Student: A lysine stands out on one strand of this site, beside a patch of leucines and methionines. The target is an alphaproteobacterial protein containing the N-terminal domain of the ATP synthase F1 delta/epsilon subunit.

Its sequence is: MGKTMHTLTVKVLSHDGCQFDGEVASINIPSTGGPLGILPNHTPLMTSLVKGDVVIQKIDGSNKTISINGGVLDIKKDGVMILVS

The starting binder is an antibody Fv, with heavy (HC) and light (LC) chains: VH: QVQLVQSGAEVKKPGASVKVSCKVSGYDSDYESIHWVRQAPGKGLEWMGGFNPINGAAIYAQKFQGRVTMTEDTSTDTAYMELSSLRSEDTAVYYCATLRLSVHEVGLFRPWGRGTLVTVSS VL: QSALTQPPSASGSPGQSVTISCTGTSSDGVSEGFVSWYQQHPGKAPKLMIYEVSKRASGVPDRFSGSKSGNTASLTVSGLQAEDEADYYCSSLDVLKMIVVFGTGTKVTVL

The predicted pose of the binder on its target:
């Protein structure tokens, strides 16, 4: 491991603007294929989300929960975009 | 750096169609898509449509639905906007611009083409 | 909705500040989208100044700032200089619908 911790860059966007923006340890997401855990360096993926909770595991060990009615998950090499309704 | 090179000025008669091209050069990005914005003489900027940078689907402003078609040719890195049934009020400079939507940059247009003047006159 | 509402003009003397408003409606307005601001000199393409309400684009001086309150976004140009004389447009993006709306434009004059 180099001089930095492996993290995910995450943005959660909604009609009300940006709901979360930051570096995190991991995310759990309610995808159409079932619950999905996302760790740093996850391969690129685009999929739909269902009603449920997006759970963000912050680097300090605390969690943030965002309840959603659905959305789109887009994983790219430089970060994770979550568009929620 | 990314550059957008647009086709030259066009003069058209009412009822004709016009197809403007926008060649993309420079480094590619998964978070970019080409959108089209026009500006009539002395008027403001008007969004016409473009591609969703996440799923690649074309989205048209309601005003132009049914008259506009936006396409891309990935073999030549060229985007096209075709506007049919032209009227005098379609006289405008037509810009292509890259919409960016990434974890770093949300909802901005950069870069812009220099614009293509389309004149509709009888 | 048509264009977001901006004042048609604004002016100030060198060194003063001008603030340009950009107002939408609740259904398709500024409060629901991501707001950016563009500067356009005559005969030129628009240039991005501000994105995500308040972030400055690379190379844009810090005398340009943006903010939002409710359904109104604002661009403030402090320390007004001659080269700031231009047209300014706001825009909003609805990230769920991928719909863009531009403002009506504001001509800024430096007295």
């Amino acid at each position: 491991m180099g001089k930095t911790m492996h993290t995910l860059t995450v943005k959660v966007l909604s009609h009300d603007g940006c709901q979360f923006d930051g570096e995190v340890a991991s995310i759990n997401i309610p995808s159409t294929g079932g619950p999905l855990g996302i760790l740093p360096n996850h391969t690129p993926l685009m999929t739909s989300l269902v009603k449920g909770d997006v759970v963000i595991q912050k680097i300090d060990g605390s969690n943030k929960t965002i309840s959603i009615n659905g959305g789109v998950l887009d994983i790219k090499k430089d970060g994770v975009m979550i568009l929620v309704s | 750096q990314v550059q957008l090179v647009q086709s030259g000025a066009e003069v058209k008669k009412p009822g004709a169609s016009v197809k403007v091209s926008c060649k993309v050069s420079g480094y590619d990005s998964d978070y970019e898509s080409i959108h089209w914005v026009r500006q009539a003489p002395g008027k403001g900027l008007e969004w016409m449509g473009g591609f969703n940078p996440i799923n690649g689907a074309a989205i048209y402003a309601q005003k132009f639905q049914g008259r506009v078609t936006m396409t891309e040719d990935t073999s030549t890195d060229t985007a096209y906007m075709e506007l049919s049934s032209l009227r005098s009020e379609d006289t405008a400079v037509y810009y292509c611009a890259t919409l960016r939507l990434s974890v770093h940059e949300v909802g901005l247009f950069r870069p812009w083409g220099r614009g293509t003047l389309v004149t509709v006159s009888s | 909705q048509s264009a977001l509402t901006q004042p048609p003009s604004a002016s100030g003397s060198p060194g003063q500040s001008v603030t340009i408003s950009c107002t939408g409606t609740s259904s398709d307005g500024v409060s629901e989208g991501f707001v950016s601001w563009y500067q356009q000199h005559p005969g030129k393409a628009p240039k991005l100044m501000i994105y995500e309400v308040s972030k400055r684009a690379s190379g844009v001086p810090d005398r340009f700032s943006g903010s939002k309150s409710g359904n109104t976004a604002s661009l403030t140009v402090s320390g007004l200089q001659a080269e700031d004389e231009a047209d300014y447009y706001c825009s909003s993006l609805d990230v769920l619908k991928m719909i863009v709306v531009f403002g009506t434009g504001t001509k800024v004059t430096v007295l």

Tutor: That lysine is Lys11, numbering sequentially along each chain rather than by an antibody scheme. The patch includes target Leu13, Met46, Met81 and Leu83. All structures and binding outcomes here are predicted, not measured. Each trial is compared with the template, the best design so far.

Student: If HC serine 102 to tryptophan were made, would binding suffer?

Tutor: Yes, predicted binding suffers greatly. Ser102, in CDR-H3, only grazes target Lys11 and Met81. The variant cannot be placed reliably on the target, so there are no new contacts to interpret, though the large ring may simply lack room.

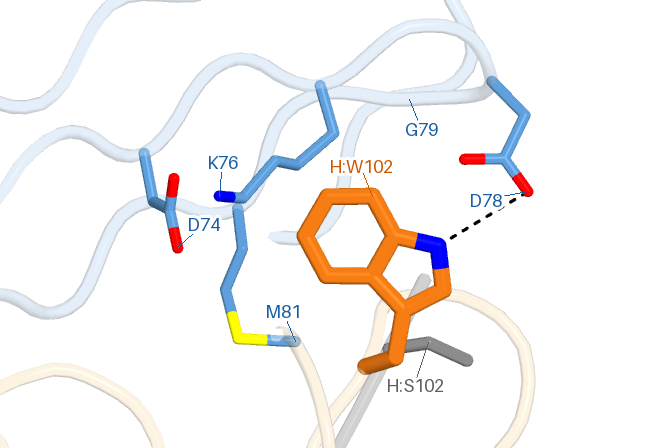
HC serine 102 to tryptophan, with the old side chain gray, the new one orange, and target residues including Lys76, Asp78 and Met81 blue. Dashes in these pictures mark polar contacts in a single prediction; the description keeps to bonds found in a majority of the models.

Student: What happens to binding with HC glutamate 105 to aspartate?

Tutor: It is predicted to stay put. Either acid in this CDR-H3 position just brushes target Lys11. Elsewhere, HC Ile54 loses target Met46 and LC Glu32 nears target Asp16, at no evident cost. The template stays.

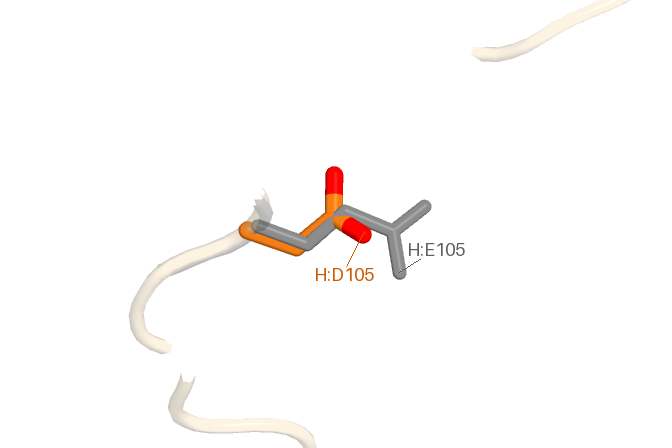
HC glutamate 105 to aspartate, with no target residue near enough to draw.

Student: How should HC serine 102 to histidine rank against the template?

Tutor: Below it in predicted binding. Histidine leans against target Asp78, while neighbouring HC Val103 loses its contact with that residue. The larger side chain may be disturbing how the loop sits.

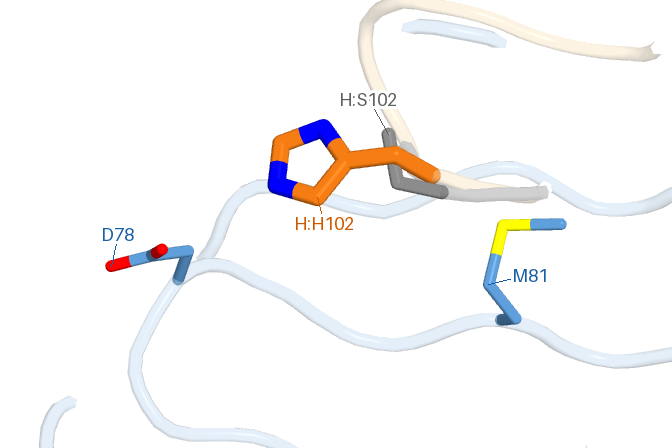
HC serine 102 to histidine, with target Asp78 and Met81.

Student: Is LC glutamate 52 to lysine deleterious?

Tutor: Yes, severely so in the prediction. Glu52, in CDR-L2, forms a salt bridge with target Lys11, and the variant has no dependable bound arrangement. Reversing the charge presumably turns attraction into repulsion, especially with LC Lys55 already near that lysine.

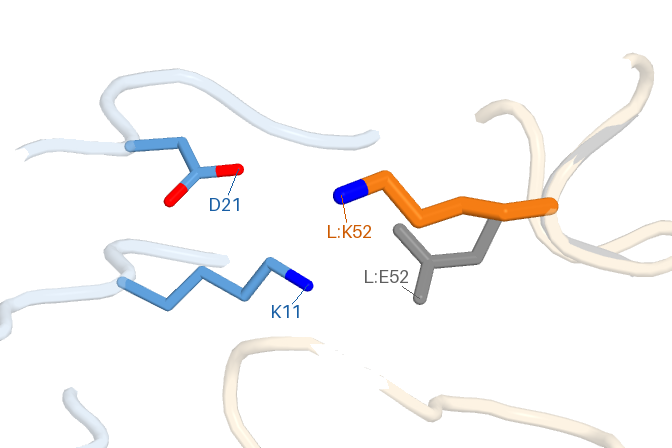
LC glutamate 52 to lysine, laid onto the template's pose, with target Lys11 and Asp21.

Student: Should I worry that HC leucine 101 to phenylalanine might wreck binding?

Tutor: No, it is expected to enhance it. Leu101, in CDR-H3, rests against target Met81, whereas phenylalanine reaches Leu83 too, probably covering the hydrophobic patch more fully. Hydrogen bonds also appear from HC Tyr31 to the backbone of target Asp78, and from the HC Pro53 backbone to target Lys76. This becomes the template.

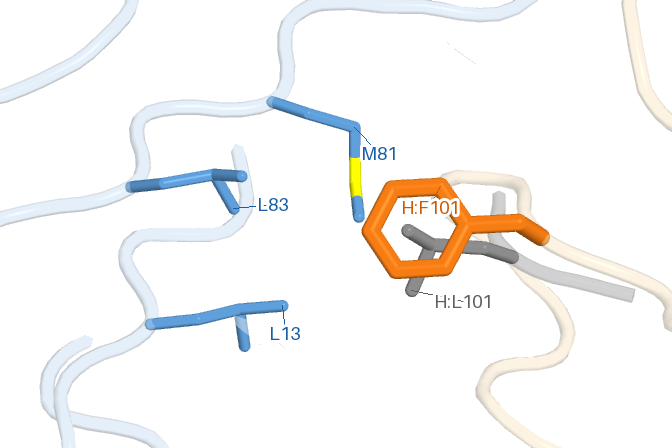
HC leucine 101 to phenylalanine, with target Leu13, Met81 and Leu83.

Student: Is HC isoleucine 54 to glutamate an upgrade?

Tutor: No, a predicted downgrade. Ile54, in CDR-H2, nestles against target Met46, Asp74 and Leu83. Glutamate gives up Met46 and brings a negative charge beside Asp74, which likely repels it. The HC Pro53 bond to target Lys76 goes too, as does the LC Leu96 contact with target Ser85.

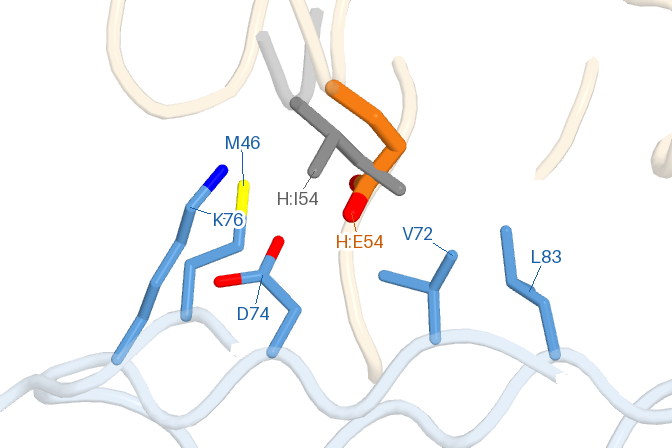
HC isoleucine 54 to glutamate, with target Met46, Asp74 and Leu83.

Student: If HC isoleucine 54 to tyrosine were made, would binding suffer?

Tutor: Yes, modelled binding falls sharply. Tyrosine meets the same target residues as isoleucine, but the hydrogen bonds that arrived with HC Phe101 disappear. Farther off, LC Phe34 reaches target Cys18 and LC Glu52 nears the like-charged target Asp21. The bulky ring may shift the whole binder.

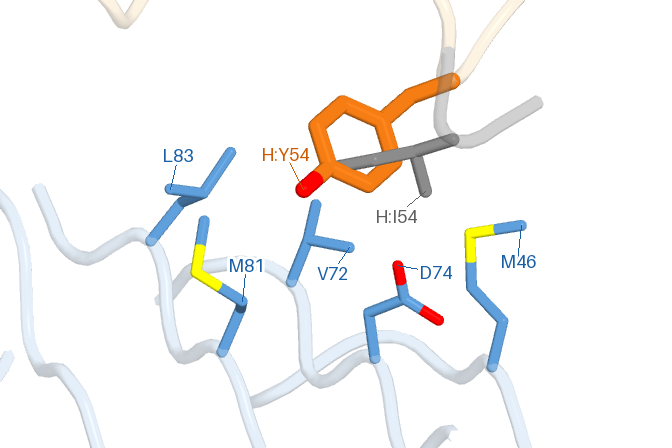
HC isoleucine 54 to tyrosine, with target Met46, Asp74 and Leu83.

Student: What happens with LC glutamate 32 to leucine?

Tutor: Predicted binding goes up, and the mutation joins the template. Glu32, in CDR-L1, lies against target His15 and shares a backbone hydrogen bond with Gly17, while leucine makes no lasting contact. The contacts therefore don't explain the gain. Removing a negative charge near target Asp16 is one possibility.

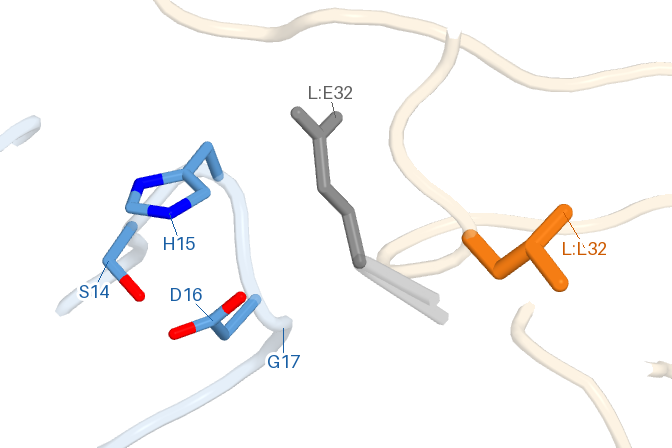
LC glutamate 32 to leucine, with target Ser14, His15, Asp16 and Gly17.

Student: Where does HC asparagine 55 to serine rank?

Tutor: Level with the template in computed binding, so it is not kept. Asn55, in CDR-H2, sits against target Met46, which the shorter serine only skims. That contact seems to contribute little.

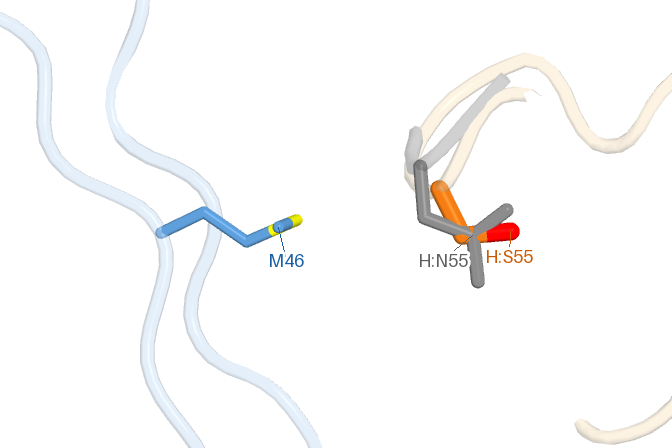
HC asparagine 55 to serine, with target Met46.

Student: Is HC serine 102 to glutamate deleterious?

Tutor: Yes, the predicted loss is large. Serine lightly touches target Lys11, Asp78 and Met81 in this template. Glutamate puts its charge near Asp78, while HC Asp30 and Tyr31 lose contacts with target Lys76, and Tyr31 also with Lys77. Since tryptophan and histidine fare poorly too, I infer a tight space, with repulsion adding to the penalty here.

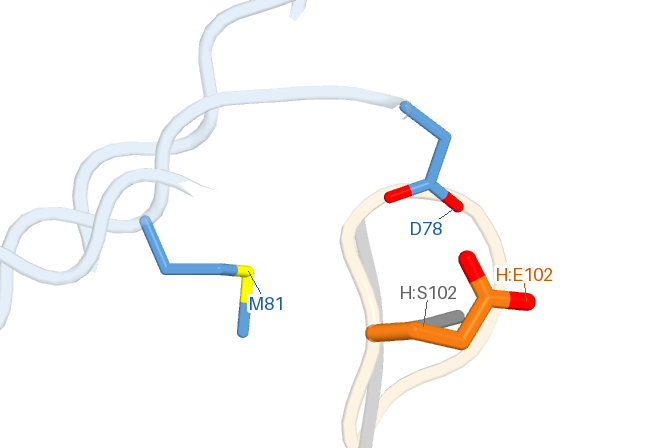
HC serine 102 to glutamate, with target Asp78 and Met81.

Student: Should I worry about HC asparagine 55 to arginine?

Tutor: No, it seems to leave predicted binding alone. Arginine trades target Met46 for glancing contacts with Ser48 and Val72, and HC Tyr31 loses its bond to the target Lys77 backbone. The position appears to accept short or long polar side chains. The template keeps asparagine.

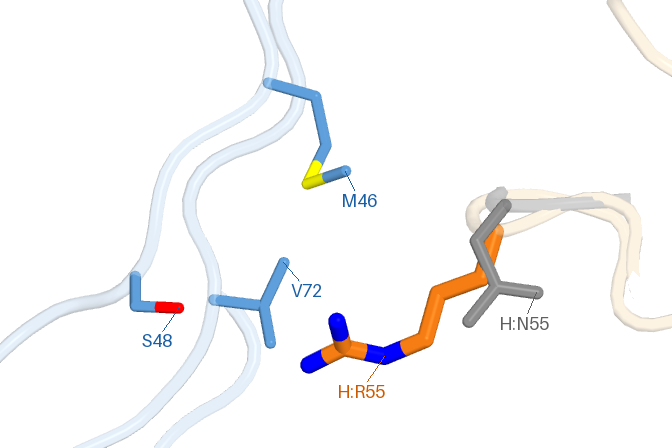
HC asparagine 55 to arginine, with target Met46, Ser48 and Val72.

Student: Is HC tyrosine 31 to glycine an upgrade?

Tutor: No, more of a sidegrade in the prediction, so tyrosine stays. Tyr31, in CDR-H1, lies against target Lys76 and Asp78 and hydrogen bonds with Lys77 and Asp78. Glycine keeps none of this, and nearby backbone bonds to target Lys76 vanish too. A new bond from the LC Gly29 backbone to target His15 might compensate, but the contacts don't really explain the tolerance.

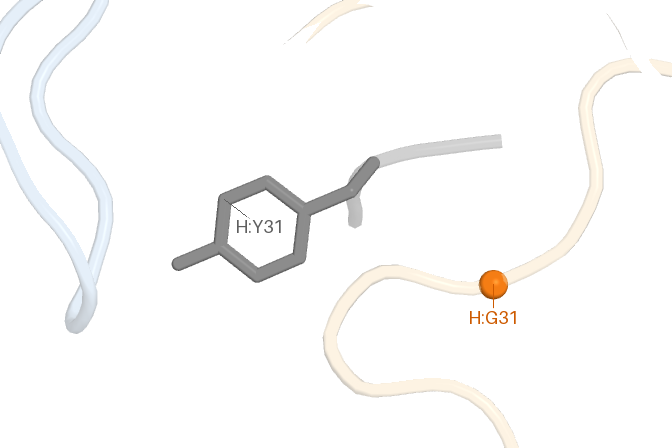
HC tyrosine 31 to glycine, with the old binder laid onto the new pose and no target residue near enough to draw.

Student: If HC isoleucine 54 to tyrosine were made on the current template, would binding suffer?

Tutor: Yes, predicted binding plainly worsens. Tyrosine again keeps target Met46, Asp74 and Leu83, and again the HC Pro53 bond to target Lys76 is lost. HC Tyr31 also loses target Lys77, while HC Val103 shifts from target Val80 toward Lys11. Touching the same residues apparently does not mean fitting equally well.

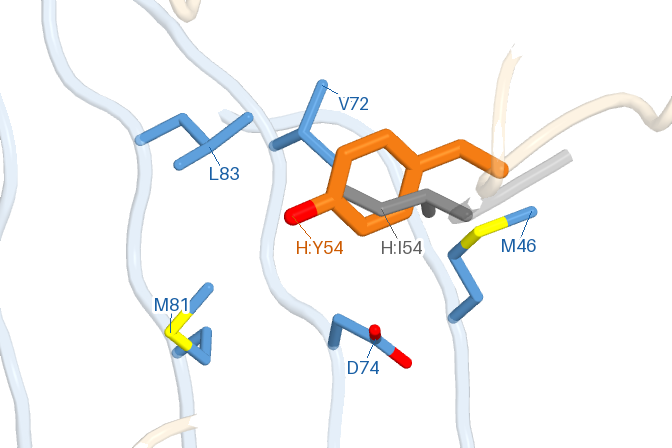
HC isoleucine 54 to tyrosine, with target Met46, Val72, Asp74, Met81 and Leu83.

Student: What happens with HC proline 53 to leucine?

Tutor: Binding is expected to go down. The backbone of Pro53, in CDR-H2, hydrogen bonds to target Lys76, which leucine hardly reaches. Proline's rigid ring may hold the loop in a suitable shape.

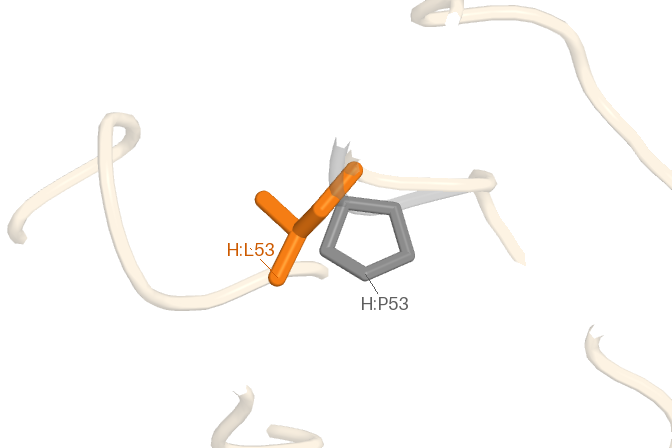
HC proline 53 to leucine, with no target residue near enough to draw.

Student: How does HC glutamate 105 to aspartate rank against the current template?

Tutor: Level in predicted binding, and it is not adopted. Both acids make only faint contact with target Lys11, so side-chain length seems to matter little between them.

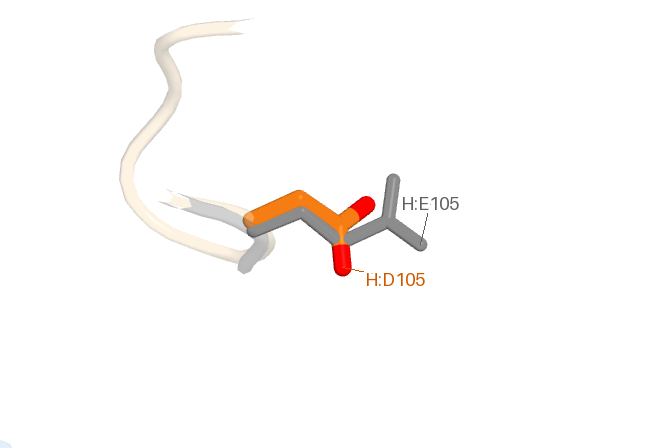
HC glutamate 105 to aspartate, with no target residue close enough to show.

Student: Is LC phenylalanine 34 to leucine deleterious?

Tutor: No, it is computed to be neutral. Either side chain in this CDR-L1 position covers target Leu13 and Gly17, suggesting that an aromatic ring is optional. Changes elsewhere may cancel: for example, LC Lys55 gains a salt bridge with target Asp21, while LC Ser31 loses target His15. Phenylalanine stays.

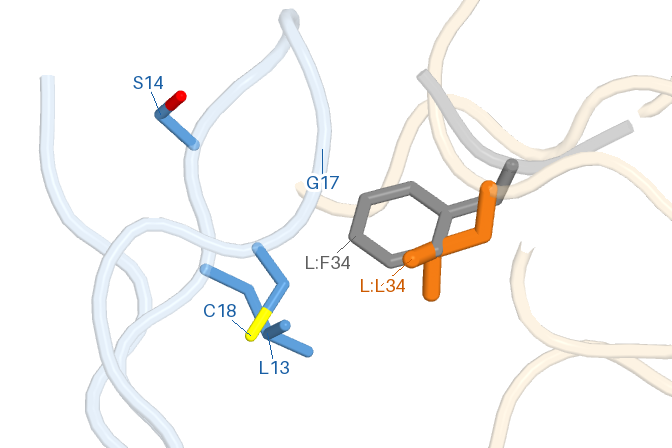
LC phenylalanine 34 to leucine, with target Leu13, Ser14, Gly17 and Cys18.

Student: Should I worry about LC serine 31 to histidine?

Tutor: No, predicted binding holds steady, and the template is unchanged. Both residues, in CDR-L1, rest against target His15. Histidine exchanges serine's hydrogen bond to the His15 backbone for one to target Asp16, apparently an even trade.

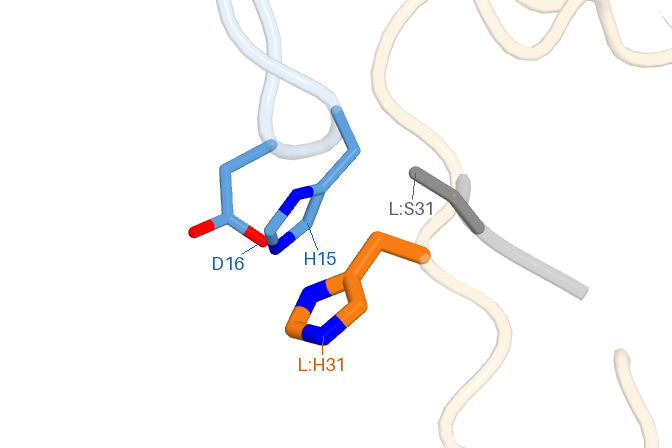
LC serine 31 to histidine, with target His15 and Asp16.

Student: Which design is best overall?

Tutor: The one carrying HC leucine 101 to phenylalanine and LC glutamate 32 to leucine. Its predicted binding is far better than the starting design's, and its interface is modelled with confidence.

Its sequence is: VH: QVQLVQSGAEVKKPGASVKVSCKVSGYDSDYESIHWVRQAPGKGLEWMGGFNPINGAAIYAQKFQGRVTMTEDTSTDTAYMELSSLRSEDTAVYYCATLRFSVHEVGLFRPWGRGTLVTVSS VL: QSALTQPPSASGSPGQSVTISCTGTSSDGVSLGFVSWYQQHPGKAPKLMIYEVSKRASGVPDRFSGSKSGNTASLTVSGLQAEDEADYYCSSLDVLKMIVVFGTGTKVTVL

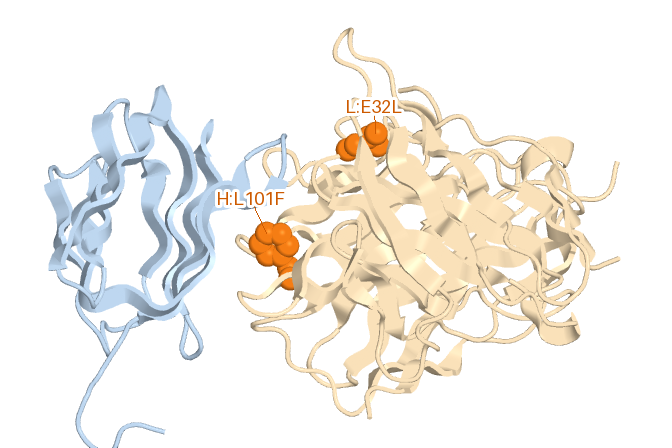
The whole final complex, with the target pale blue, the binder pale orange, and HC Phe101 and LC Leu32 as orange spheres.

Student: So what does this target want from a binder?

Tutor: The predictions favor well-fitted hydrophobic cover for its strands: phenylalanine at HC 101 over target Leu13, Met81 and Leu83, and isoleucine at HC 54 against target Met46, Asp74 and Leu83. HC Val103 and Val106 and LC Val95 and Leu96 extend that cover, though no trial tests them. At LC 34, phenylalanine or leucine serves.

Around that core, they favor an acid at LC 52 facing target Lys11, a small serine at HC 102, proline at HC 53, and leucine over glutamate at LC 32. HC 31, 55 and 105 and LC 31 tolerate the mutations tried. They argue against bulky rings at HC 54 or 102, acids at those positions beside target Asp74 or Asp78, and a positive charge at LC 52.